Client: Which surface of the target does this binder cover?

Consultant: On this DUF6894 domain-containing protein from Sphingomonas, it covers a helix face, hydrophobic strand residues beside it, and a long loop rich in acidic residues.

Client: The target sequence is: MPRFFFHVFNGNGETHDDEGVELGSLEEARAQAVTGIRSILRDEVAHGRLDLGGVLKVADENQHVLFEVRFDEVIDIRSGPSA

The starting 94-residue minibinder is: FKKSLKSIAEQIKSFSPEQKKSFKESLKDFLKDVKDSDKADDLVDALIEAADNGDGEKIFDILSSIVDFFKENGKGSALQLLIFLKMLVLRNRQ

Here is the predicted structure of the unmutated complex.
């Protein structure tokens, strides 16, 4: 199974993933990233804040970034009438 | 997960009282829907007590126990918990 590395970044720095995890596909890795970010944002909203400035980067064993998931792209924020 | 948990443990060890309170609340809330959530609460309380004592090795041991507990009793993967822990530490770094 391929091994994916999940690195998290925001304005305070980064947390590196030195171990990685074996997942069955890129699609599964993306789903884990999205769910993980949503869990963090849920916690932030529970404390009356929402910082969308972060990003989660998923890399392979060669440290090539396969894709990124920005915090602002995993949620749909509505604040007014539809255009 | 040993390297990630060691890094997290070192950062928890340096938390201020306010950072420990925020970390505790968020982690308990994340774990509240697991099977046997009372044990999850006890583990998180023990984690904060170890952090209050500055016992880095005990912090790591309890983090490892929380990961194992979540793998057996949670509705997500250990990866979900690790991502959450990393973000809590990063948020508190200010």

How do they meet?

Consultant: Every structure and binding change here is a computational prediction, not an observation. The binder's fifth helix lays Leu79, Ile83, Phe84, Met87 and Leu90 along the target. Its N-terminus meets target Glu19, and its second helix reaches target Ser39 and Asp43.

Client: The first round puts alanine in place of Arg91, which forms a salt bridge with target Asp43 and a backbone hydrogen bond to target Asn12. In which direction does that push binding?

Consultant: Sharply downward, the prediction says, with no reliable placement of the binder. Alanine is probably too small to reach the polar target residues here.

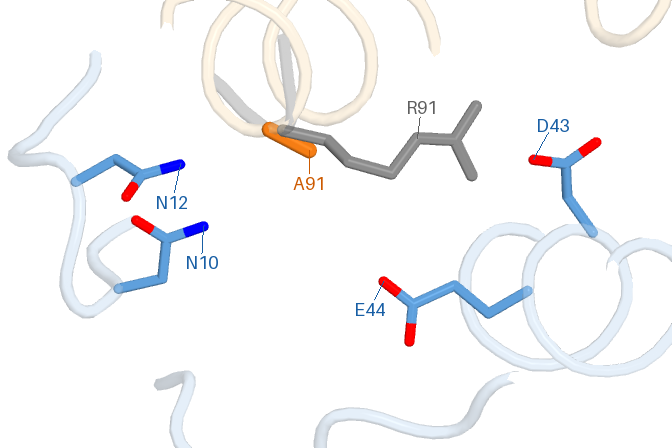
Alanine in place of Arg91, overlaid on the earlier pose, with the old side chain gray, the new one orange, and target Asn12, Asp43 and Glu44 blue. Dashes in these pictures mark polar contacts in a single prediction; the text goes by what most predictions agree on, which may be fewer bonds.

Client: Next come arginine in place of Lys86 and isoleucine in place of Met87. The lysine touches target Thr15 and pairs with Asp17; the methionine contacts target Val8, Ile40 and Phe71. Is this variant predicted to bind more strongly?

Consultant: No, far more weakly. No dependable complex emerges, and neither substitution can be blamed separately.

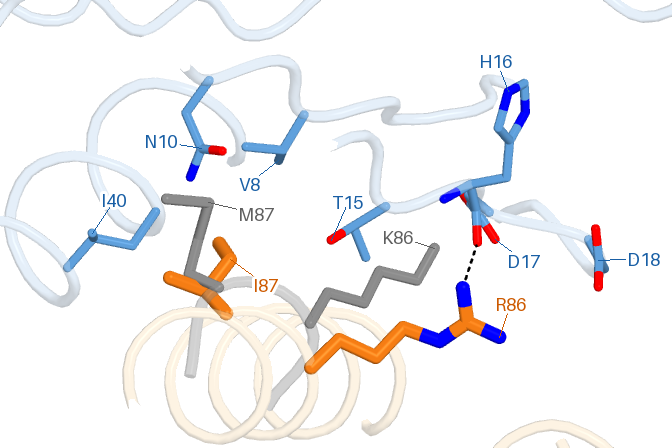
Arginine at 86 and isoleucine at 87, with target Val8, Thr15, Asp17 and Ile40.

Client: Does glutamine in place of Met87, against that same hydrophobic patch, improve affinity?

Consultant: No, predicted affinity is steady. Glutamine keeps target Ile40 and hydrogen-bonds to target Asn10, Asn12 and Thr15. The binder shifts, losing its salt bridge to target Asp17 and gaining one to Arg42, so gains and losses may cancel.

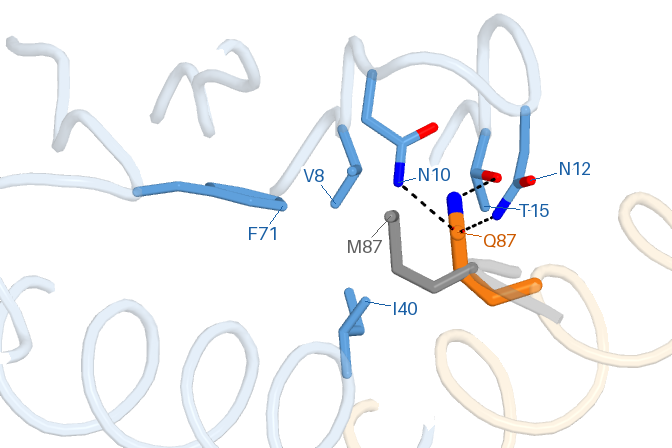
Glutamine in place of Met87, with target Asn10, Asn12, Thr15 and Ile40.

Client: Consider glutamate in place of Ser26, lysine in place of Gln80 and phenylalanine in place of Leu90. The serine hydrogen-bonds to target Asp43, the glutamine rests on target Thr35, and the leucine nestles against the target between Val8 and Thr15. Keep or drop?

Consultant: Drop it; modelled binding suffers badly. The binder's position is unresolved. Charge repulsion at 26 or crowding at 90 could contribute, but neither is isolated.

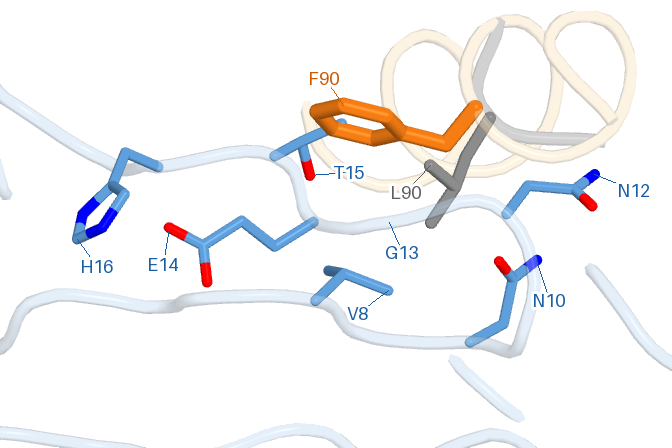
Phenylalanine in place of Leu90, overlaid on the earlier pose beside target Val8, Asn10 and Thr15.

Client: Take arginine in place of Ser26, the partner of target Asp43, and lysine in place of Arg93, which hydrogen-bonds to the backbone of target Glu14. Is the binder likely to be stickier?

Consultant: No, it is predicted to be about unchanged. Lysine preserves that bond, while the new arginine pairs with target Asp43 and touches His47. Binder Asp29 now sits near Asp43 too, and their repulsion may offset the gain.

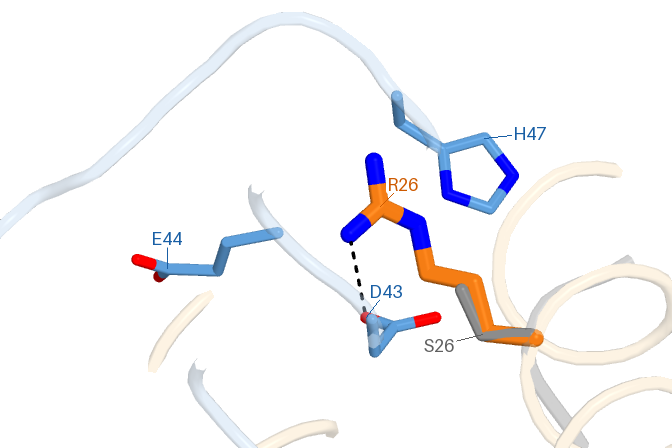
Arginine in place of Ser26, with target Asp43, Glu44 and His47.

Client: Now threonine in place of Glu25, serine in place of Leu90 and lysine in place of Arg91. The originals respectively graze target His47, lie against the target loop and pair with target Asp43. Which way does binding move?

Consultant: Steeply downward in the model, with no trustworthy arrangement to inspect. Altering two neighbouring interface residues may loosen that end of the helix.

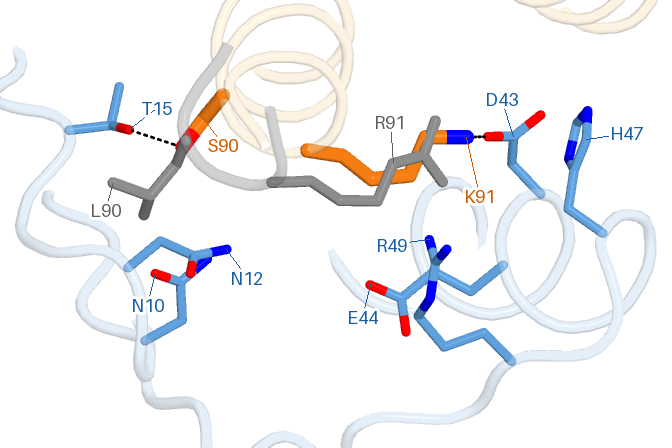
Serine at 90 and lysine at 91, with target Asn10, Asn12, Asp43 and Glu44.

Client: With only glutamate in place of Leu90, against that loop, is stronger binding predicted?

Consultant: No, binding appears much weaker, and the contacts are uncertain. A negative charge plausibly fares poorly when tucked against an already acidic loop. The starting design remains the incumbent.

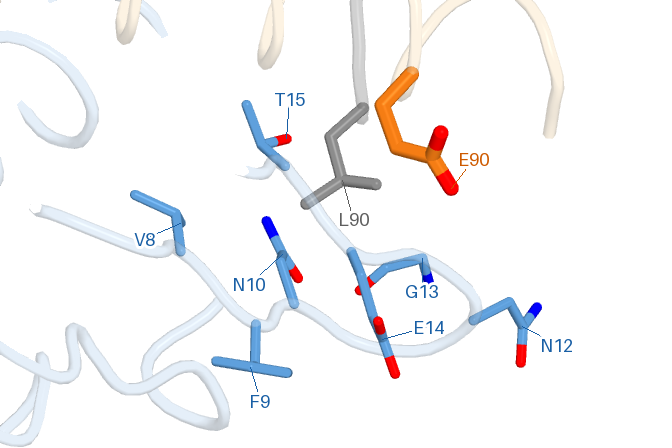
Glutamate in place of Leu90, with target Val8, Asn10, Asn12 and Glu14.

Client: What about lysine in place of Ser7 and asparagine in place of Asp29? Neither original has a lasting target contact. Does affinity improve?

Consultant: Yes, computed affinity improves, and both enter the incumbent. Lys7 forms a salt bridge with target Asp18, Asn29 brushes target Asp43, and binder Lys3 gains a backbone hydrogen bond to target Glu19. Adding a positive charge and removing a negative one probably suits this acidic surface.

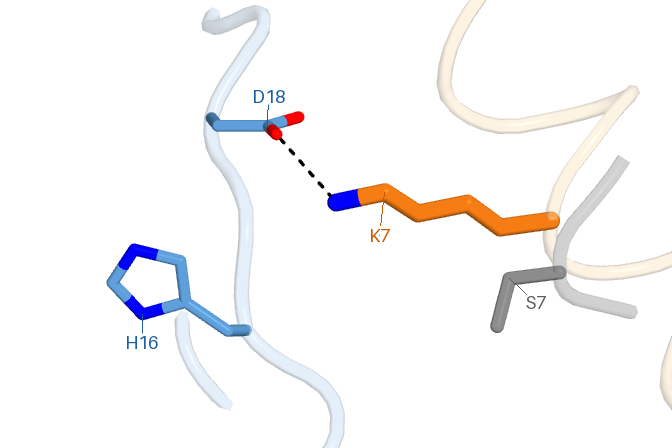
Lysine in place of Ser7, with target His16 and Asp18.

Client: This round has tyrosine in place of Gln80, serine in place of Leu90 and histidine in place of Arg93. The glutamine touches target Thr35, the leucine lines the loop, and the arginine bonds to target Asn12 and Glu14. Would you keep it?

Consultant: Drop it; predicted binding suffers greatly. Without a credible bound structure, contacts cannot explain why.

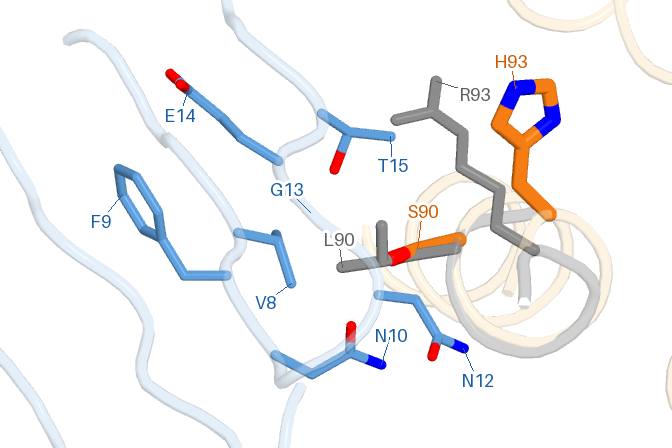
Serine at 90 and histidine at 93, overlaid on the earlier pose beside target Asn10, Asn12 and Glu14.

Client: Is glycine in place of Asn29, which only skims target Asp43, likely to make the binder stickier?

Consultant: No, expected binding is about the same, so asparagine stays. Glycine has no persistent contact, suggesting that the light touch contributes little here.

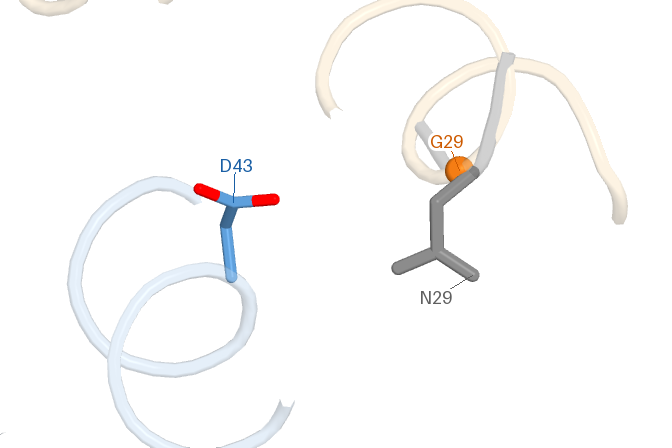
Glycine in place of Asn29, with target Asp43.

Client: Where do valine in place of Gln80, beside target Thr35, and serine in place of Leu90, against the target loop, push binding?

Consultant: Far downward, by prediction. The binder finds no convincing seat. Lost leucine packing is a possible cause, though the substitutions come together.

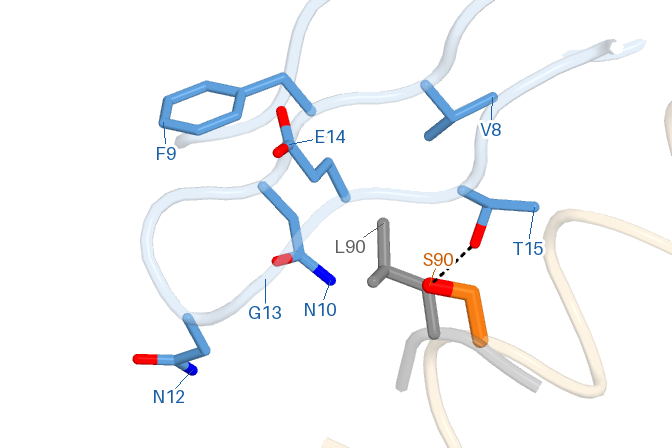
Serine in place of Leu90, with target Val8, Asn10, Asn12 and Glu14.

Client: Next are glycine in place of Lys3, which engages target Asp18 and Glu19, and serine in place of Arg91, which pairs with target Asp43 and Glu44. Is binding predicted to strengthen?

Consultant: No, it appears far weaker, with no clear docking position. Removing positive side chains from two acidic patches at once may be too costly.

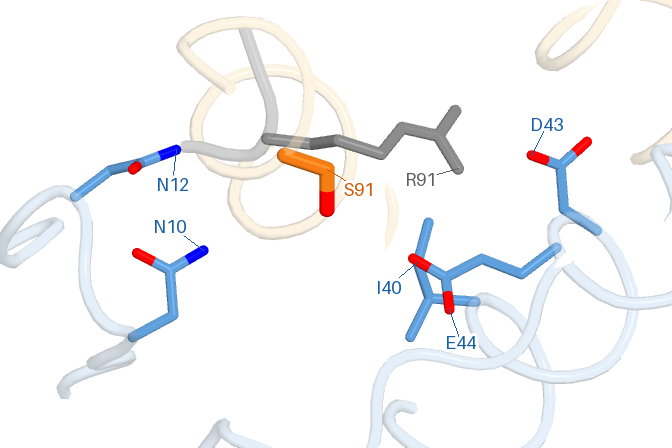
Serine in place of Arg91, overlaid on the earlier pose beside target Asn12, Asp43 and Glu44.

Client: Take alanine in place of Ser77, which hydrogen-bonds to target Gln32, and isoleucine in place of Phe84, which covers target Ser39, Ile40 and Asp43. Does affinity improve?

Consultant: No, modelled affinity drops. Alanine loses the bond, and isoleucine reaches only target Ser39. The missing hydroxyl, the missing broad ring, or both could be responsible.

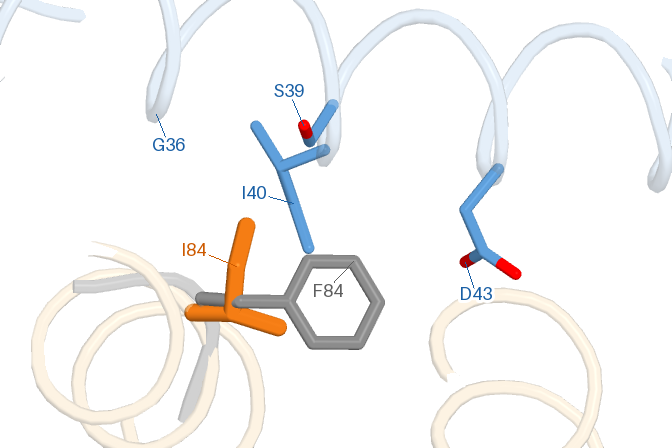
Isoleucine in place of Phe84, with target Gly36, Ser39, Ile40 and Asp43.

Client: Now methionine in place of Phe1, aspartate in place of Glu49 and isoleucine in place of Met87. Phe1 meets target Glu19 and Val21, Glu49 has no regular partner, and Met87 contacts target Val8, Gly36, Ile37, Ile40 and Phe71. Keep or drop?

Consultant: Keep it; predicted binding improves, and all three join the incumbent. Met1 retains the backbone bond to target Glu19, Asp49 stays out of contact, and Ile87 keeps those neighbours except Gly36. Binder Arg91 trades target Asp43 for Asp51. Branched isoleucine may fit the patch well, but it also appears in the earlier losing pair with arginine at 86, so credit is uncertain.

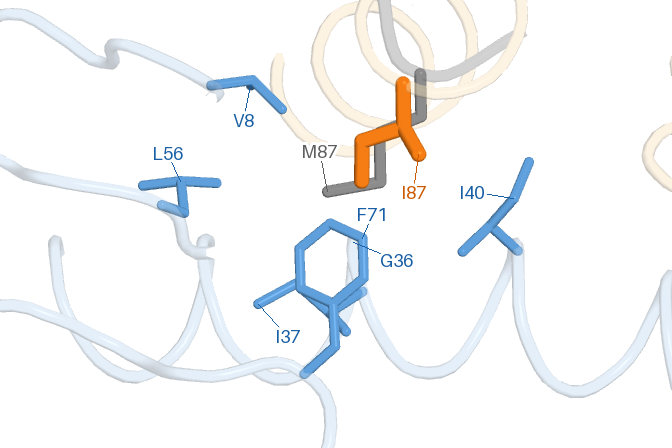
Isoleucine in place of Met87, with target Val8, Ile37, Ile40 and Phe71.

Client: Is valine in place of Gln80 likely to make it stickier? The glutamine now hydrogen-bonds to target Gln32 and leans on Thr35.

Consultant: Yes, it is predicted to be stickier, and valine is carried forward. It keeps target Thr35, while binder Asp33 gains a salt bridge with target Arg42. A compact nonpolar group may sit more easily against the target helix. This also points toward serine as the liability in their earlier pairing, although the background differs.

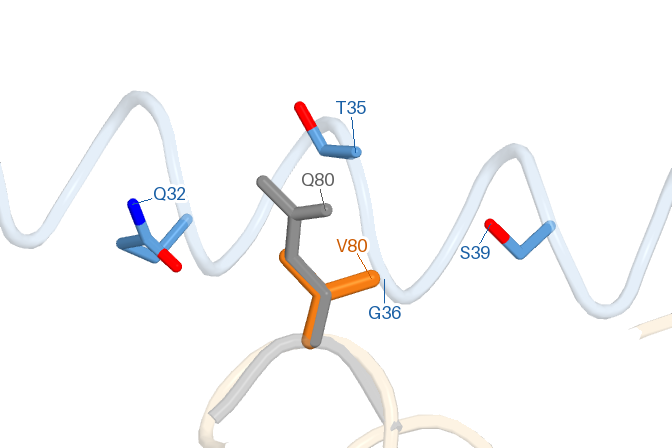
Valine in place of Gln80, with target Gln32, Thr35, Gly36 and Ser39.

Client: Consider valine in place of Leu79, which contacts target Phe6, Val21, Leu23 and Gln32, with serine in place of Leu90 at the target loop. Which way does binding go?

Consultant: A long way downward, as computed. The binder shifts, Val79 reaches only target Val21, and Ser90 holds no contact. Shrinking side chains at both ends of the helix probably unseats it.

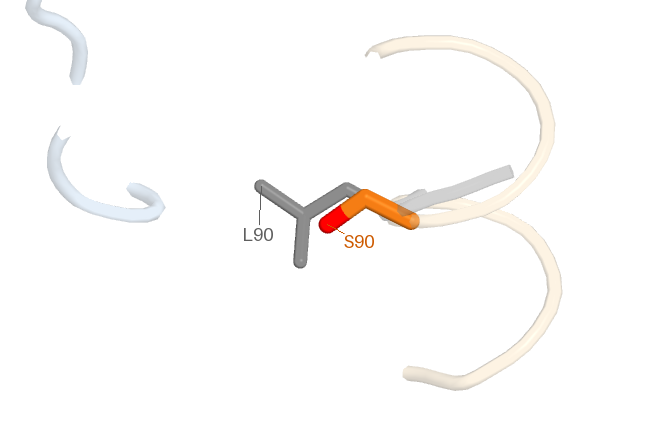
Serine in place of Leu90, with the old binder overlaid on the new pose and no target residue near enough to draw.

Client: What about glutamate in place of Ser4, which hydrogen-bonds to target Glu19, and alanine in place of Leu79, on the patch around target Phe6? Is stronger binding predicted?

Consultant: No, it appears much weaker. The binder moves, Ala79 loses the patch, and Glu4 lies near target Asp18. Both lost hydrophobic burial and charge repulsion are plausible causes.

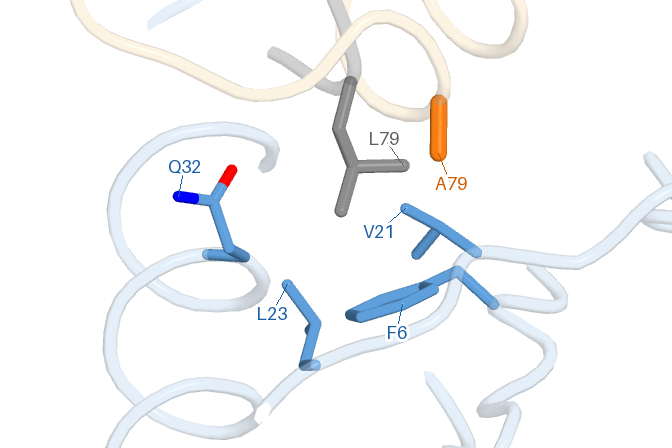
Alanine in place of Leu79, with target Phe6, Val21, Leu23 and Gln32.

Client: Take serine in place of Leu90 and tyrosine in place of Arg91. The leucine lines the target loop; the arginine pairs with target Glu44 and contacts Asp51, Gly53 and Phe71. Does affinity improve?

Consultant: Yes, predicted affinity improves, making this the incumbent. Ser90 hydrogen-bonds to target Asn10 and keeps the backbone bond to Asn12. Tyr91 lies against target Asn10 and Glu44, hydrogen-bonding to the latter. Its ring may replace packing that leucine supplied, which could explain why serine succeeds only in this combination. No round tests tyrosine alone.

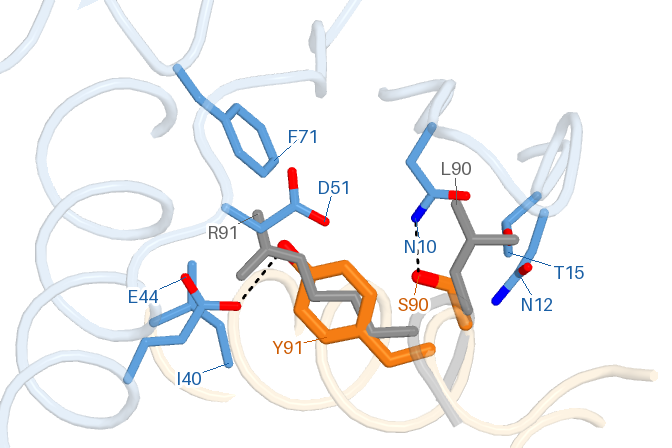
Serine at 90 and tyrosine at 91, with target Asn10, Asn12 and Glu44.

Client: Which design is best overall?

Consultant: That one, with a confidently modelled interface and far better predicted binding than the start. It carries Met1, Lys7, Asn29, Asp49, Val80, Ile87, Ser90 and Tyr91: MKKSLKKIAEQIKSFSPEQKKSFKESLKNFLKDVKDSDKADDLVDALIDAADNGDGEKIFDILSSIVDFFKENGKGSALVLLIFLKILVSYNRQ

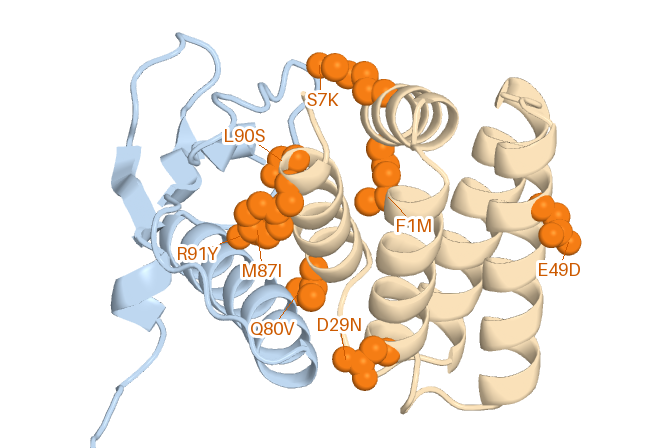
The final complex, with the target pale blue, the binder pale orange and side chains that differ from the start as orange spheres.

Client: What does this target want from a binder?

Consultant: The predictions favor a hydrophobic helix face: Leu79 and Ile83 over target Phe6, compact Val80 against target Thr35, broad Phe84 across target Ser39 and Ile40, and Ile87 between target Val8 and Phe71. At 90 and 91, they favor serine with tyrosine, ahead of leucine with arginine, so judge those positions together.

Around that core, they favor N-terminal backbone bonds to target Glu19, lysines at 7 and 86 for target Asp18 and Asp17, neutral polar residues at 26 and 29 for target Asp43, and Asp33 for target Arg42. They disfavor glutamate at 90 and alanine at 91. From combined substitutions only, they also caution against shrinking 79 or 84, an acid at 4, and serine at 90 without the neighbouring tyrosine.